Student: The target is a copper-binding protein from Burkholderiales.

Target sequence: MRKIAITALVLASLLPAAANAQTAHAAQGIVKKLNAGAGVVTVEHGPVNSLNWPPMTMGFKVKDKALLARLKEGQKMAFEFVQEGGGYVVTKVK

Starting nanobody sequence: QVQLVEYGGGSVQAGGYLRLSCVASGSISSFDFMGWYRQAPGKERELVASILSDGTTYYADSVKGRFTISRDNAKNTVYLQMNSLKPEDTAVYYCAALTRRDPGRFYWGQGTQVTVSS

Predicted structure:
């Protein structure tokens, strides 16, 4: 009995799934509320020119726990964020 | 795409109250931010009150304790209850909203006049 081995040679073009670099947006403002348990900082920020946003008070996620622990209500904050997973995530604090 | 229409402006005497509403219509997803700005003659437009999608509210210091913002997500409507009105509250009040998209888009209403006389 001959076994017909169909070797499907899939030439996997190893295109790396380029992790698309998310566009970072620069903002600055004052920390109004800090929810350390939820990892959310509420910032009264000035304009975000890259998005044509006026001044707003918005919530931002902070995934880095060490960064979050250094933030305090009333603090001035210059930061960068990206839009990710239906929210806004801080990527840098300057 | 999205239209914001304000209702409830008018003239009142100091100590009075008004309730503004803003109805969003058009091709609507959800809003990350809904808020009220105001612009008095000769002044810059300022954020008065805002409410986020999680219900978090923020108020300018000049209105804390007197103004209350709320939203009805089923009706795509945001409200501003303005109590203990002062002549300093006289301004054009603008509804504003930020859509949840990547990136979100910011929309303005046409404004409604609030006049508070002494």
């Amino acid at each position: 009995m001959r076994k017909i081995a169909i070797t499907a040679l899939v030439l996997a073009s190893l295109l790396p799934a380029a992790a698309n670099a998310q566009t970072a947006h620069a903002a600055q403002g004052i920390v109004k509320k800090l929810n350390a348990g939820a990892g959310v900082v509420t910032v009264e920020h000035g304009p975000v020119n890259s998005l044509n946003w006026p001044p707003m008070t918005m919530g931002f996620k902070v995934k880095d726990k060490a960064l979050l622990a250094r933030l305090k209500e009333g603090q001035k904050m210059a930061f960068e964020f990206v839009q990710e997973g239906g929210g806004y995530v801080v990527t840098k604090v300057k | 795409q999205v239209q914001l229409v304000e209702y409830g402006g008018g003239s009142v005497q100091a100590g009075g109250y008004l309730r503004l509403s803003c109805v969003a219509s058009g091709s609507i997803s959800s809003f990350d931010f809904m808020g009220w700005y105001r612009q008095a003659p000769g002044k810059e437009r300022e954020l008065v009150a805002s409410i986020l999608s999680d219900g978090t509210t923020y108020y300018a210091d000049s209105v804390k304790g007197r103004f209350t913002i709320s939203r009805d997500n089923a009706k795509n409507t945001v409200y501003l209850q303005m109590n203990s009105l002062k002549p300093e509250d006289t301004a054009v009040y603008y509804c504003a909203a930020l859509t949840r998209r990547d990136p979100g888009r910011f929309y303005w209403g046409q404004g409604t006049q609030v006049t508070v006389s002494s």

Tutor: All structures and outcomes here are computed predictions, untested by experiment.

Student: What do Leu52Gln in CDR2 and Gly104Arg in CDR3 do, numbering the nanobody sequentially?

Tutor: The modelled interaction gets stronger, so this becomes the parent, the design that further mutations build on. Like leucine, Gln52 rests against target Met58, but its amide also hydrogen-bonds to the target's Gly59 backbone. Arg104 reaches target Leu51 and bonds to the target's Ser50 backbone, where glycine offered little contact. Either mutation could supply the gain.

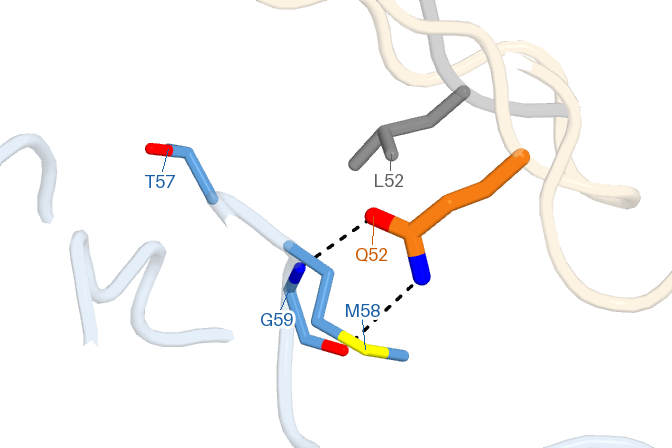
Leu52Gln, with the old side chain gray, the new one orange, and target Thr57, Met58 and Gly59 blue. Only one of the repeated predictions is pictured each time, with dashes for its possible hydrogen bonds; some don't hold up in repeat predictions, and the text doesn't count them.

Student: What about Tyr58Leu in CDR2?

Tutor: It is expected to hurt badly. Tyrosine lies against target Thr57, while leucine touches target Lys32 and Glu44 as well. Those charged neighbors may be poor company for a purely hydrophobic group. Elsewhere, the binder loses hydrogen bonds to target Gln83 and Trp53.

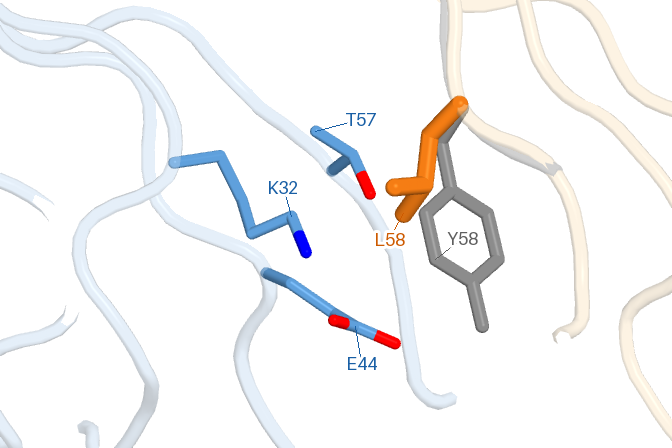
Tyr58Leu near target Lys32, Glu44 and Thr57, with the old binder laid onto the new pose.

Student: And Phe33Leu in CDR1 together with Arg104Gly?

Tutor: Predicted binding is far weaker. The step removes the ring that sits on target Met56 and the arginine that reaches target Ser50 and Leu51. The variant cannot be placed reliably, so its contacts are unknown, as is each mutation's share of the loss.

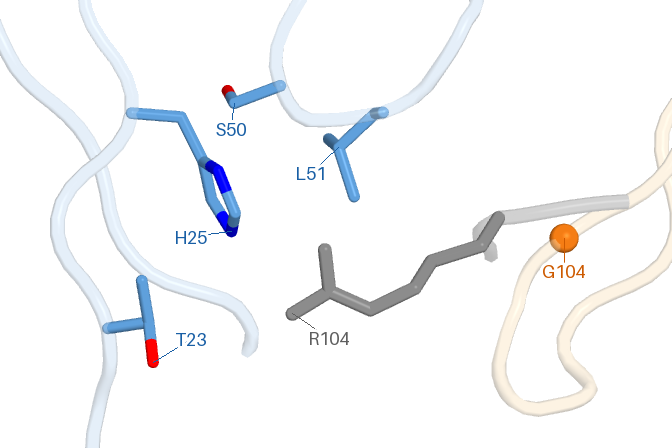
Arg104Gly with target Thr23, His25, Ser50 and Leu51.

Student: How does Gln52Tyr fare?

Tutor: The modelled interaction gets much weaker, and no trustworthy arrangement of the complex emerges. Glutamine both lies along target Met58 and bonds to the target's Gly59 backbone. A bulky, rigid ring probably cannot do both, even with a hydroxyl at its tip.

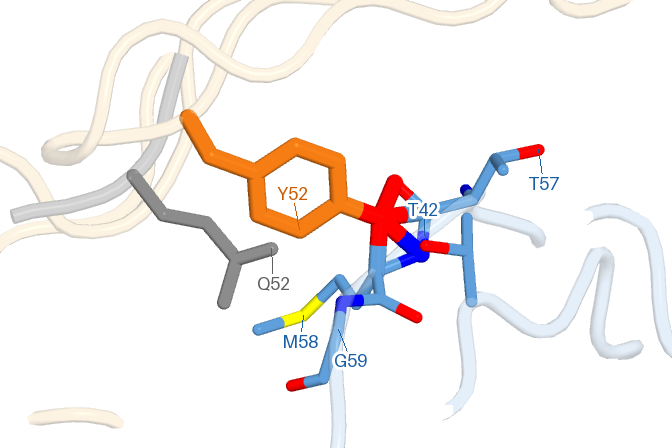
Gln52Tyr with target Thr42, Thr57, Met58 and Gly59.

Student: What happens with Ser53Gly in CDR2 and Arg100Asn in CDR3?

Tutor: Together they are expected to hurt greatly. Binder Ser53 only grazes target Gly86, while Arg100 leans on it and bonds through its own backbone to target Gln83. Neither replacement keeps a consistent contact, and the binder shifts. Extra flexibility from glycine or the shorter reach of asparagine could be responsible.

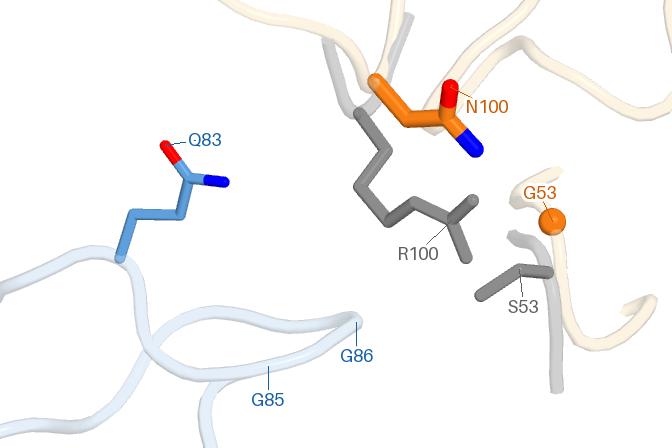
Arg100Asn and Ser53Gly with target Gln83, Gly85 and Gly86.

Student: What does Phe106Trp in CDR3 do?

Tutor: The variant is predicted to bind much more weakly. Phenylalanine covers target Pro54 and Met56, whereas tryptophan keeps only the methionine. The binder's framework Tyr37 also loses its hydrogen bond to the target's Pro55 backbone, suggesting that the larger ring disturbs a snug fit.

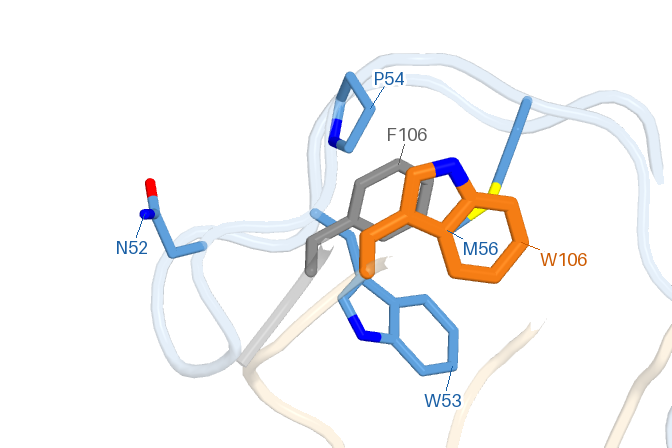
Phe106Trp with target Asn52, Trp53, Pro54 and Met56.

Student: Suppose Asp32Thr in CDR1 is combined with Gln52Tyr?

Tutor: Expected binding falls sharply, and the binder's position becomes uncertain. In the parent, Asp32 hydrogen-bonds to target Gln83 and Tyr88, and Gln52 to the target's Gly59 backbone. Gln52Tyr causes a large loss alone, so this shows only that threonine does not rescue it.

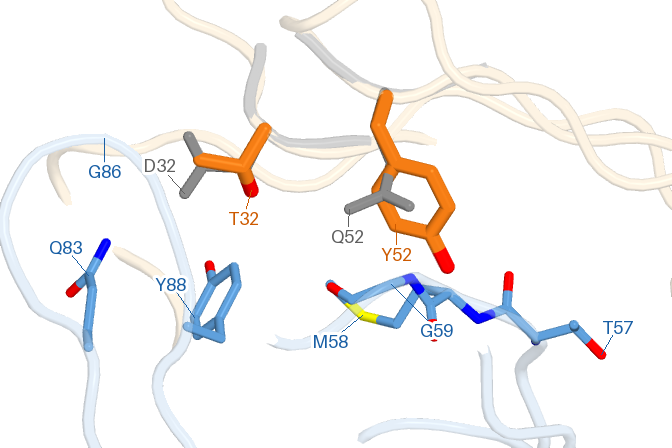
Gln52Tyr and Asp32Thr laid onto the earlier design's pose, near target Met58, Gly59, Gln83 and Tyr88.

Student: And Thr56Asp in CDR2?

Tutor: It is expected to help, and it joins the parent. Threonine merely brushes target Thr42, but aspartate forms a salt bridge with target Lys33. The likely benefit is that a nearly idle position now offers a negative charge to a positive neighbor.

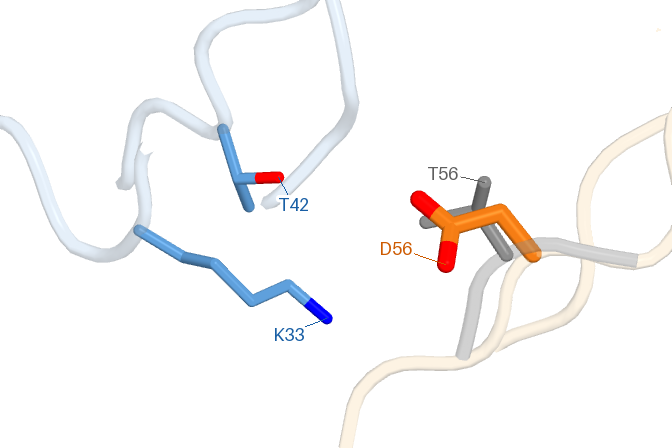
Thr56Asp with target Lys33 and Thr42.

Student: What comes of Ser50Thr and Gln52Ser, both in CDR2?

Tutor: The modelled interaction weakens greatly. Binder position 50 hardly reaches target Thr57 with either residue. Ser52 loses glutamine's contacts with target Met58 and Gly59, and Pro103 in CDR3 loses its hold on target Leu51, Trp53 and Gln83. Serine is polar but probably too short, although this step does not separate the mutations.

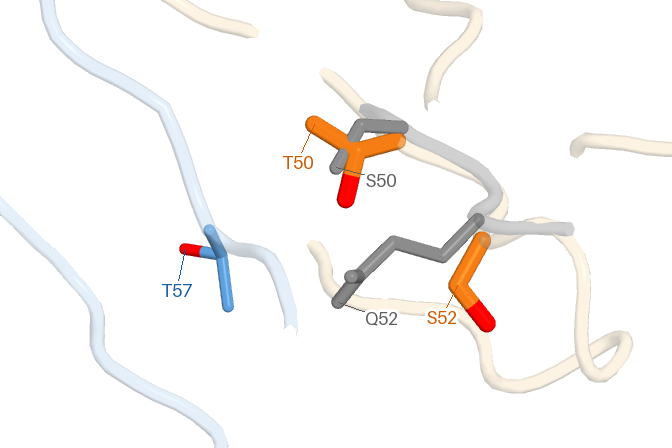
Gln52Ser and Ser50Thr near target Thr57, with the old binder laid onto the new pose.

Student: How about Phe106Leu?

Tutor: Much weaker binding is predicted. Leucine keeps target Pro54 but gives up Met56, the reverse of tryptophan. All of these side chains are hydrophobic, so shape seems to matter: of those tried, only phenylalanine spans both target residues.

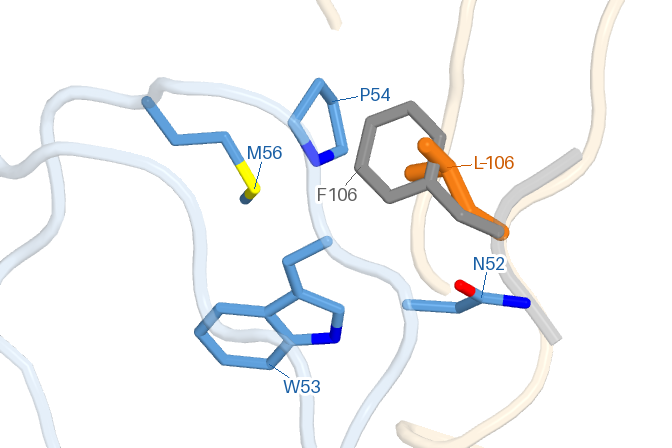
Phe106Leu with target Asn52, Trp53, Pro54 and Met56.

Student: What is the effect of Arg100Gln?

Tutor: It is expected to hurt. The backbone hydrogen bond to target Gln83 and the packing against target Gly86 fade to glancing contacts. Binder Pro103 also loses its contacts with target Leu51, Trp53 and Gln83, so the mutation may unsettle the surrounding stretch of CDR3.

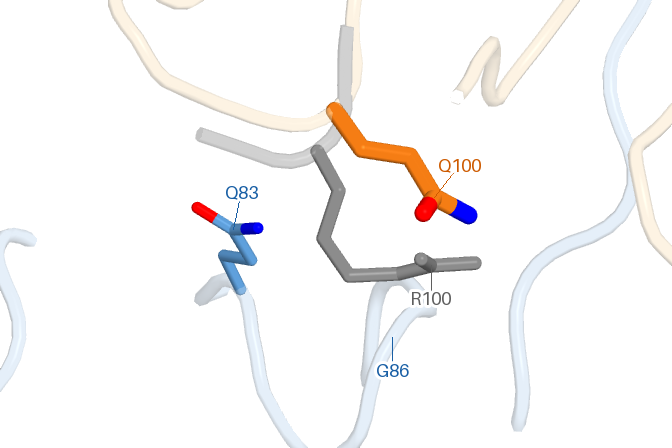
Arg100Gln with target Gln83 and Gly86.

Student: And Asp32His together with Arg100Gln?

Tutor: This variant is predicted to bind more tightly, and both mutations enter the parent. His32 gives up aspartate's hydrogen bond to target Tyr88 but still lies against that ring, touches target Met58 and bonds to the target's Gly86 backbone. Gln100 now bonds to that backbone too, while the binder's backbone at Gln100 and Arg101 bonds to target Gln83. Since Arg100Gln alone hurts the same parent, histidine makes the difference, perhaps by helping CDR3 settle. Whether it would help alone is unknown.

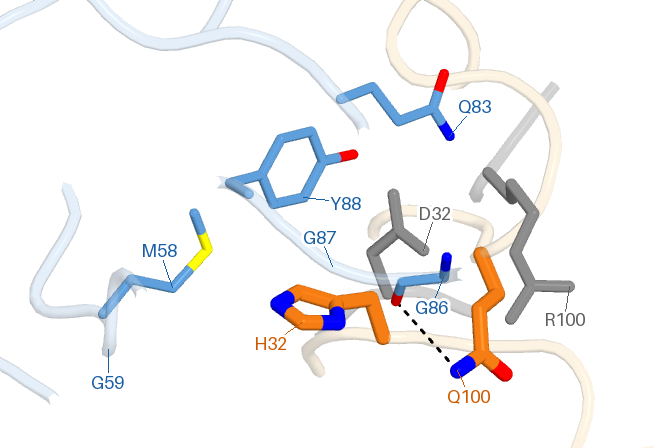
Asp32His and Arg100Gln with target Met58, Gln83, Gly86 and Tyr88.

Student: What do His32Lys and Phe33Ala do?

Tutor: They make the modelled interaction far weaker, and the binder sits differently. Lys32 leaves histidine's partners for target Met56 and the target's Thr57 backbone. Ala33 loses the ring's contact with that methionine and only skims target Pro54. The new contacts apparently cannot replace what these CDR1 rings provide.

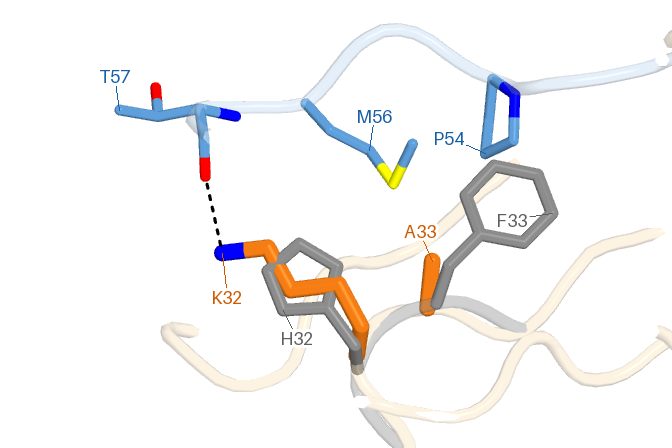
His32Lys and Phe33Ala near target Pro54, Met56 and Thr57, with the old binder laid onto the new pose.

Student: How does Thr99Glu in CDR3 turn out?

Tutor: Tighter binding is predicted, so Glu99 is carried forward. The mutation adds a negative charge, but both side chains make only faint contact with target Tyr88. The contacts do not explain the gain.

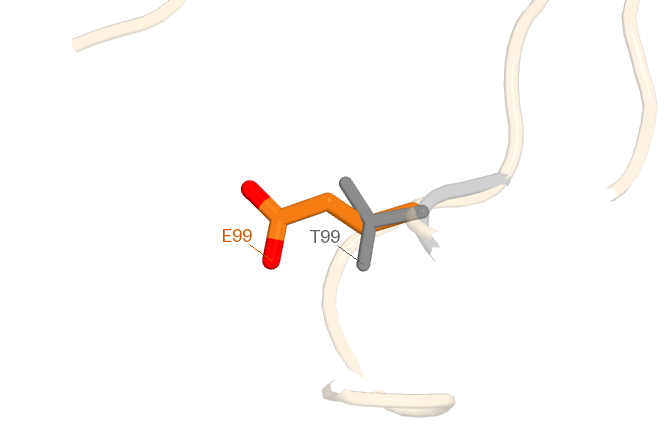
Thr99Glu, with no target residue close enough to be drawn.

Student: And Glu99Phe at the same position?

Tutor: That is expected to hurt severely. Phenylalanine finds no lasting partner, and neighboring binder residues Gln100 and Arg101 lose their hydrogen bonds to the target's Gln83 and Gly86 region. Position 99 may therefore act through the shape of CDR3 while hardly meeting the target itself.

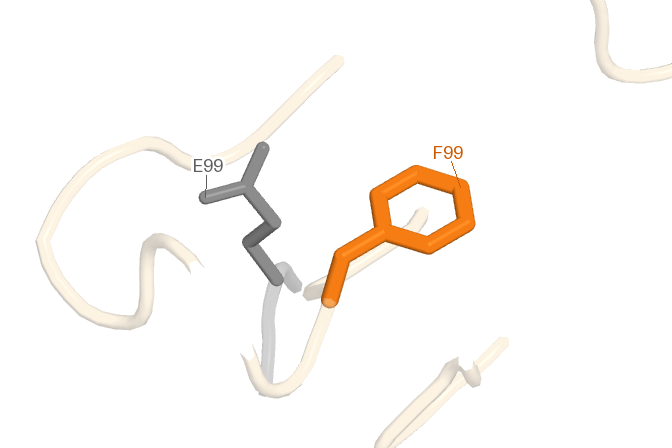
Glu99Phe, with no target residue near enough to be shown.

Student: What about His32Thr with Pro103Trp?

Tutor: The pair is predicted to bind far more weakly. Thr32 loses the bond to target Gly86 and most of the contact with target Tyr88. Trp103 keeps proline's backbone bond to target Trp53 and spreads onto target Val82 and Gly87, but leaves target Leu51. Binder Gln100 also loses its bond to target Gln83. The broad ring may disturb its neighbors, though losing histidine could matter as much.

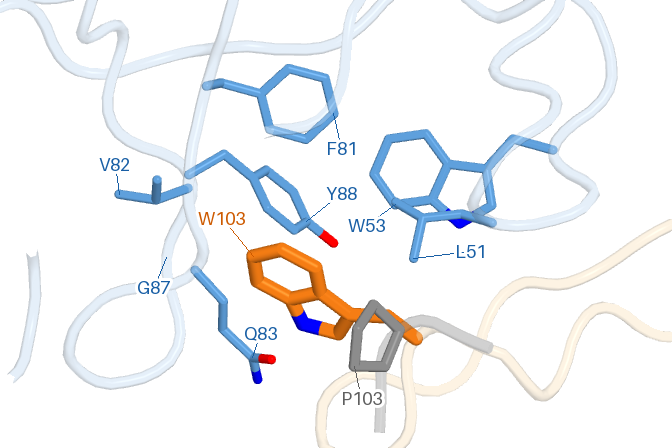
Pro103Trp with target Leu51, Trp53, Val82, Gln83, Gly87 and Tyr88.

Student: What follows from Arg104Leu?

Tutor: The modelled interaction gets much weaker. In this parent, arginine only grazes target Leu51, and leucine actually sits more firmly against it, so local packing does not explain the loss. Binder Gln100 does lose its bond to target Gly86, which hints at an indirect effect on the loop.

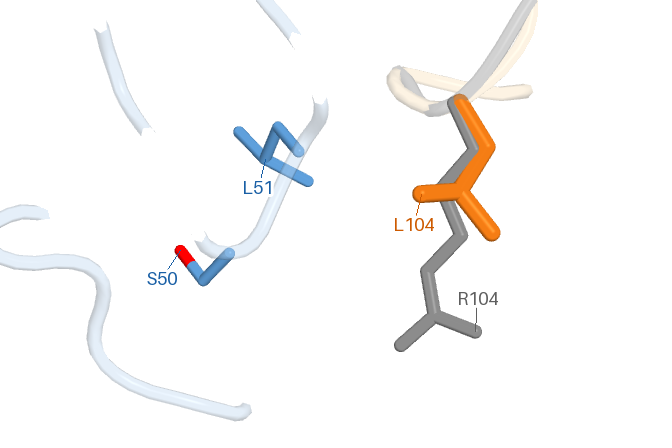
Arg104Leu with target Ser50 and Leu51.

Student: How do Gln52Phe in CDR2 and Leu98Phe in CDR3 fare?

Tutor: They are expected to hurt a great deal, and the complex has no dependable geometry. Phe52 lacks the amide that bonds to target Gly59, while Phe98 may be too bulky where leucine fits against target Trp53 and Tyr88. Either could account for the result.

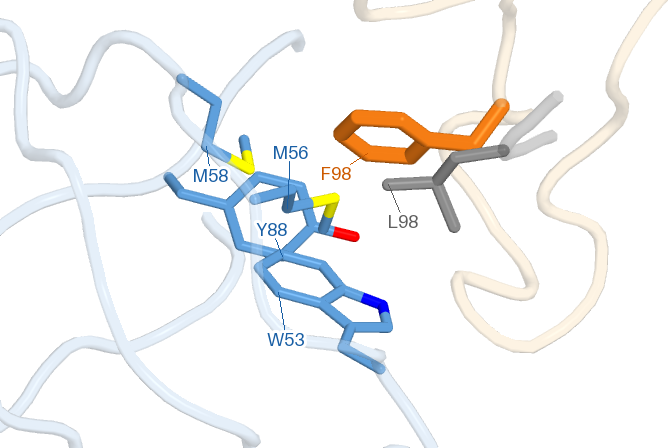
Leu98Phe with target Trp53, Met56, Met58 and Tyr88.

Student: And Phe33Glu?

Tutor: Predicted binding weakens sharply. The ring's packing against target Met56 gives way to marginal contacts, and binder Gln52 loses its bond to target Gly59. A carboxylate is probably a poor match for this methionine-rich surface, which offers little to compensate it for shedding water.

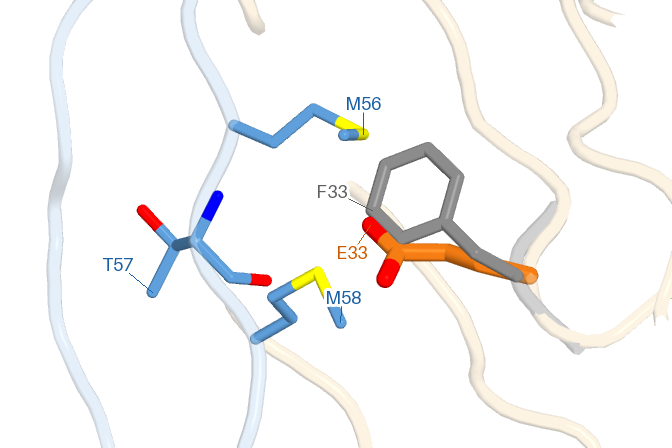
Phe33Glu with target Met56, Thr57 and Met58.

Student: Which design comes out best overall?

Tutor: The one carrying Asp32His, Leu52Gln, Thr56Asp, Thr99Glu, Arg100Gln and Gly104Arg. It is predicted to bind far more tightly than the starting nanobody, with a confidently modelled interface.

Final sequence: QVQLVEYGGGSVQAGGYLRLSCVASGSISSFHFMGWYRQAPGKERELVASIQSDGDTYYADSVKGRFTISRDNAKNTVYLQMNSLKPEDTAVYYCAALEQRDPRRFYWGQGTQVTVSS

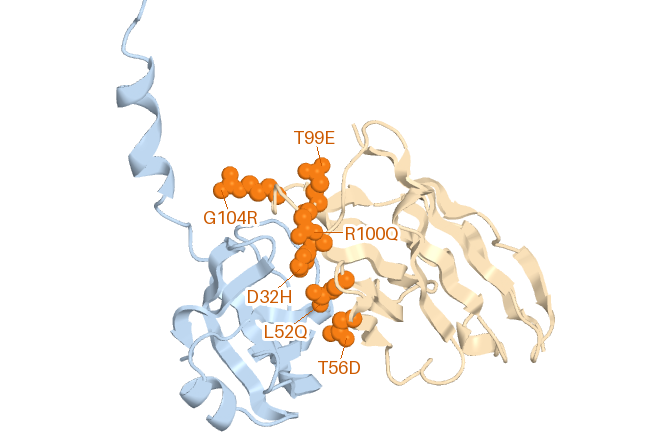
The whole final complex, with the target pale blue, the binder pale orange and the side chains that differ from the start as orange spheres.

Student: So what does this target want from a binder?

Tutor: The predictions favor a closely fitted hydrophobic center. Binder Phe33 and Phe106 cover target Met56, Tyr58 meets target Thr57, and Leu98 and Pro103 lie against target Tyr88 and its surroundings. From the framework, Leu47 adds packing at target Met56 and Trp108 at target Pro54, while Tyr37 bonds to the target's Pro55 backbone.

Around that center, they favor polar groups with the reach to meet a partner: Gln52 for the target's Gly59 backbone, His32 with Gln100 for the target's Gly86 backbone, and Asp56 for target Lys33. The CDR3 backbone supplies bonds to target Gln83. Binder Glu99 and Arg104 are preferred despite little direct contact.

They disfavor hydrophobic replacements at binder positions 99 and 104, a negative charge at 33, leucine at 58, and a larger or smaller side chain at 106. At binder position 52, they disfavor tyrosine and, less certainly, phenylalanine or a short serine.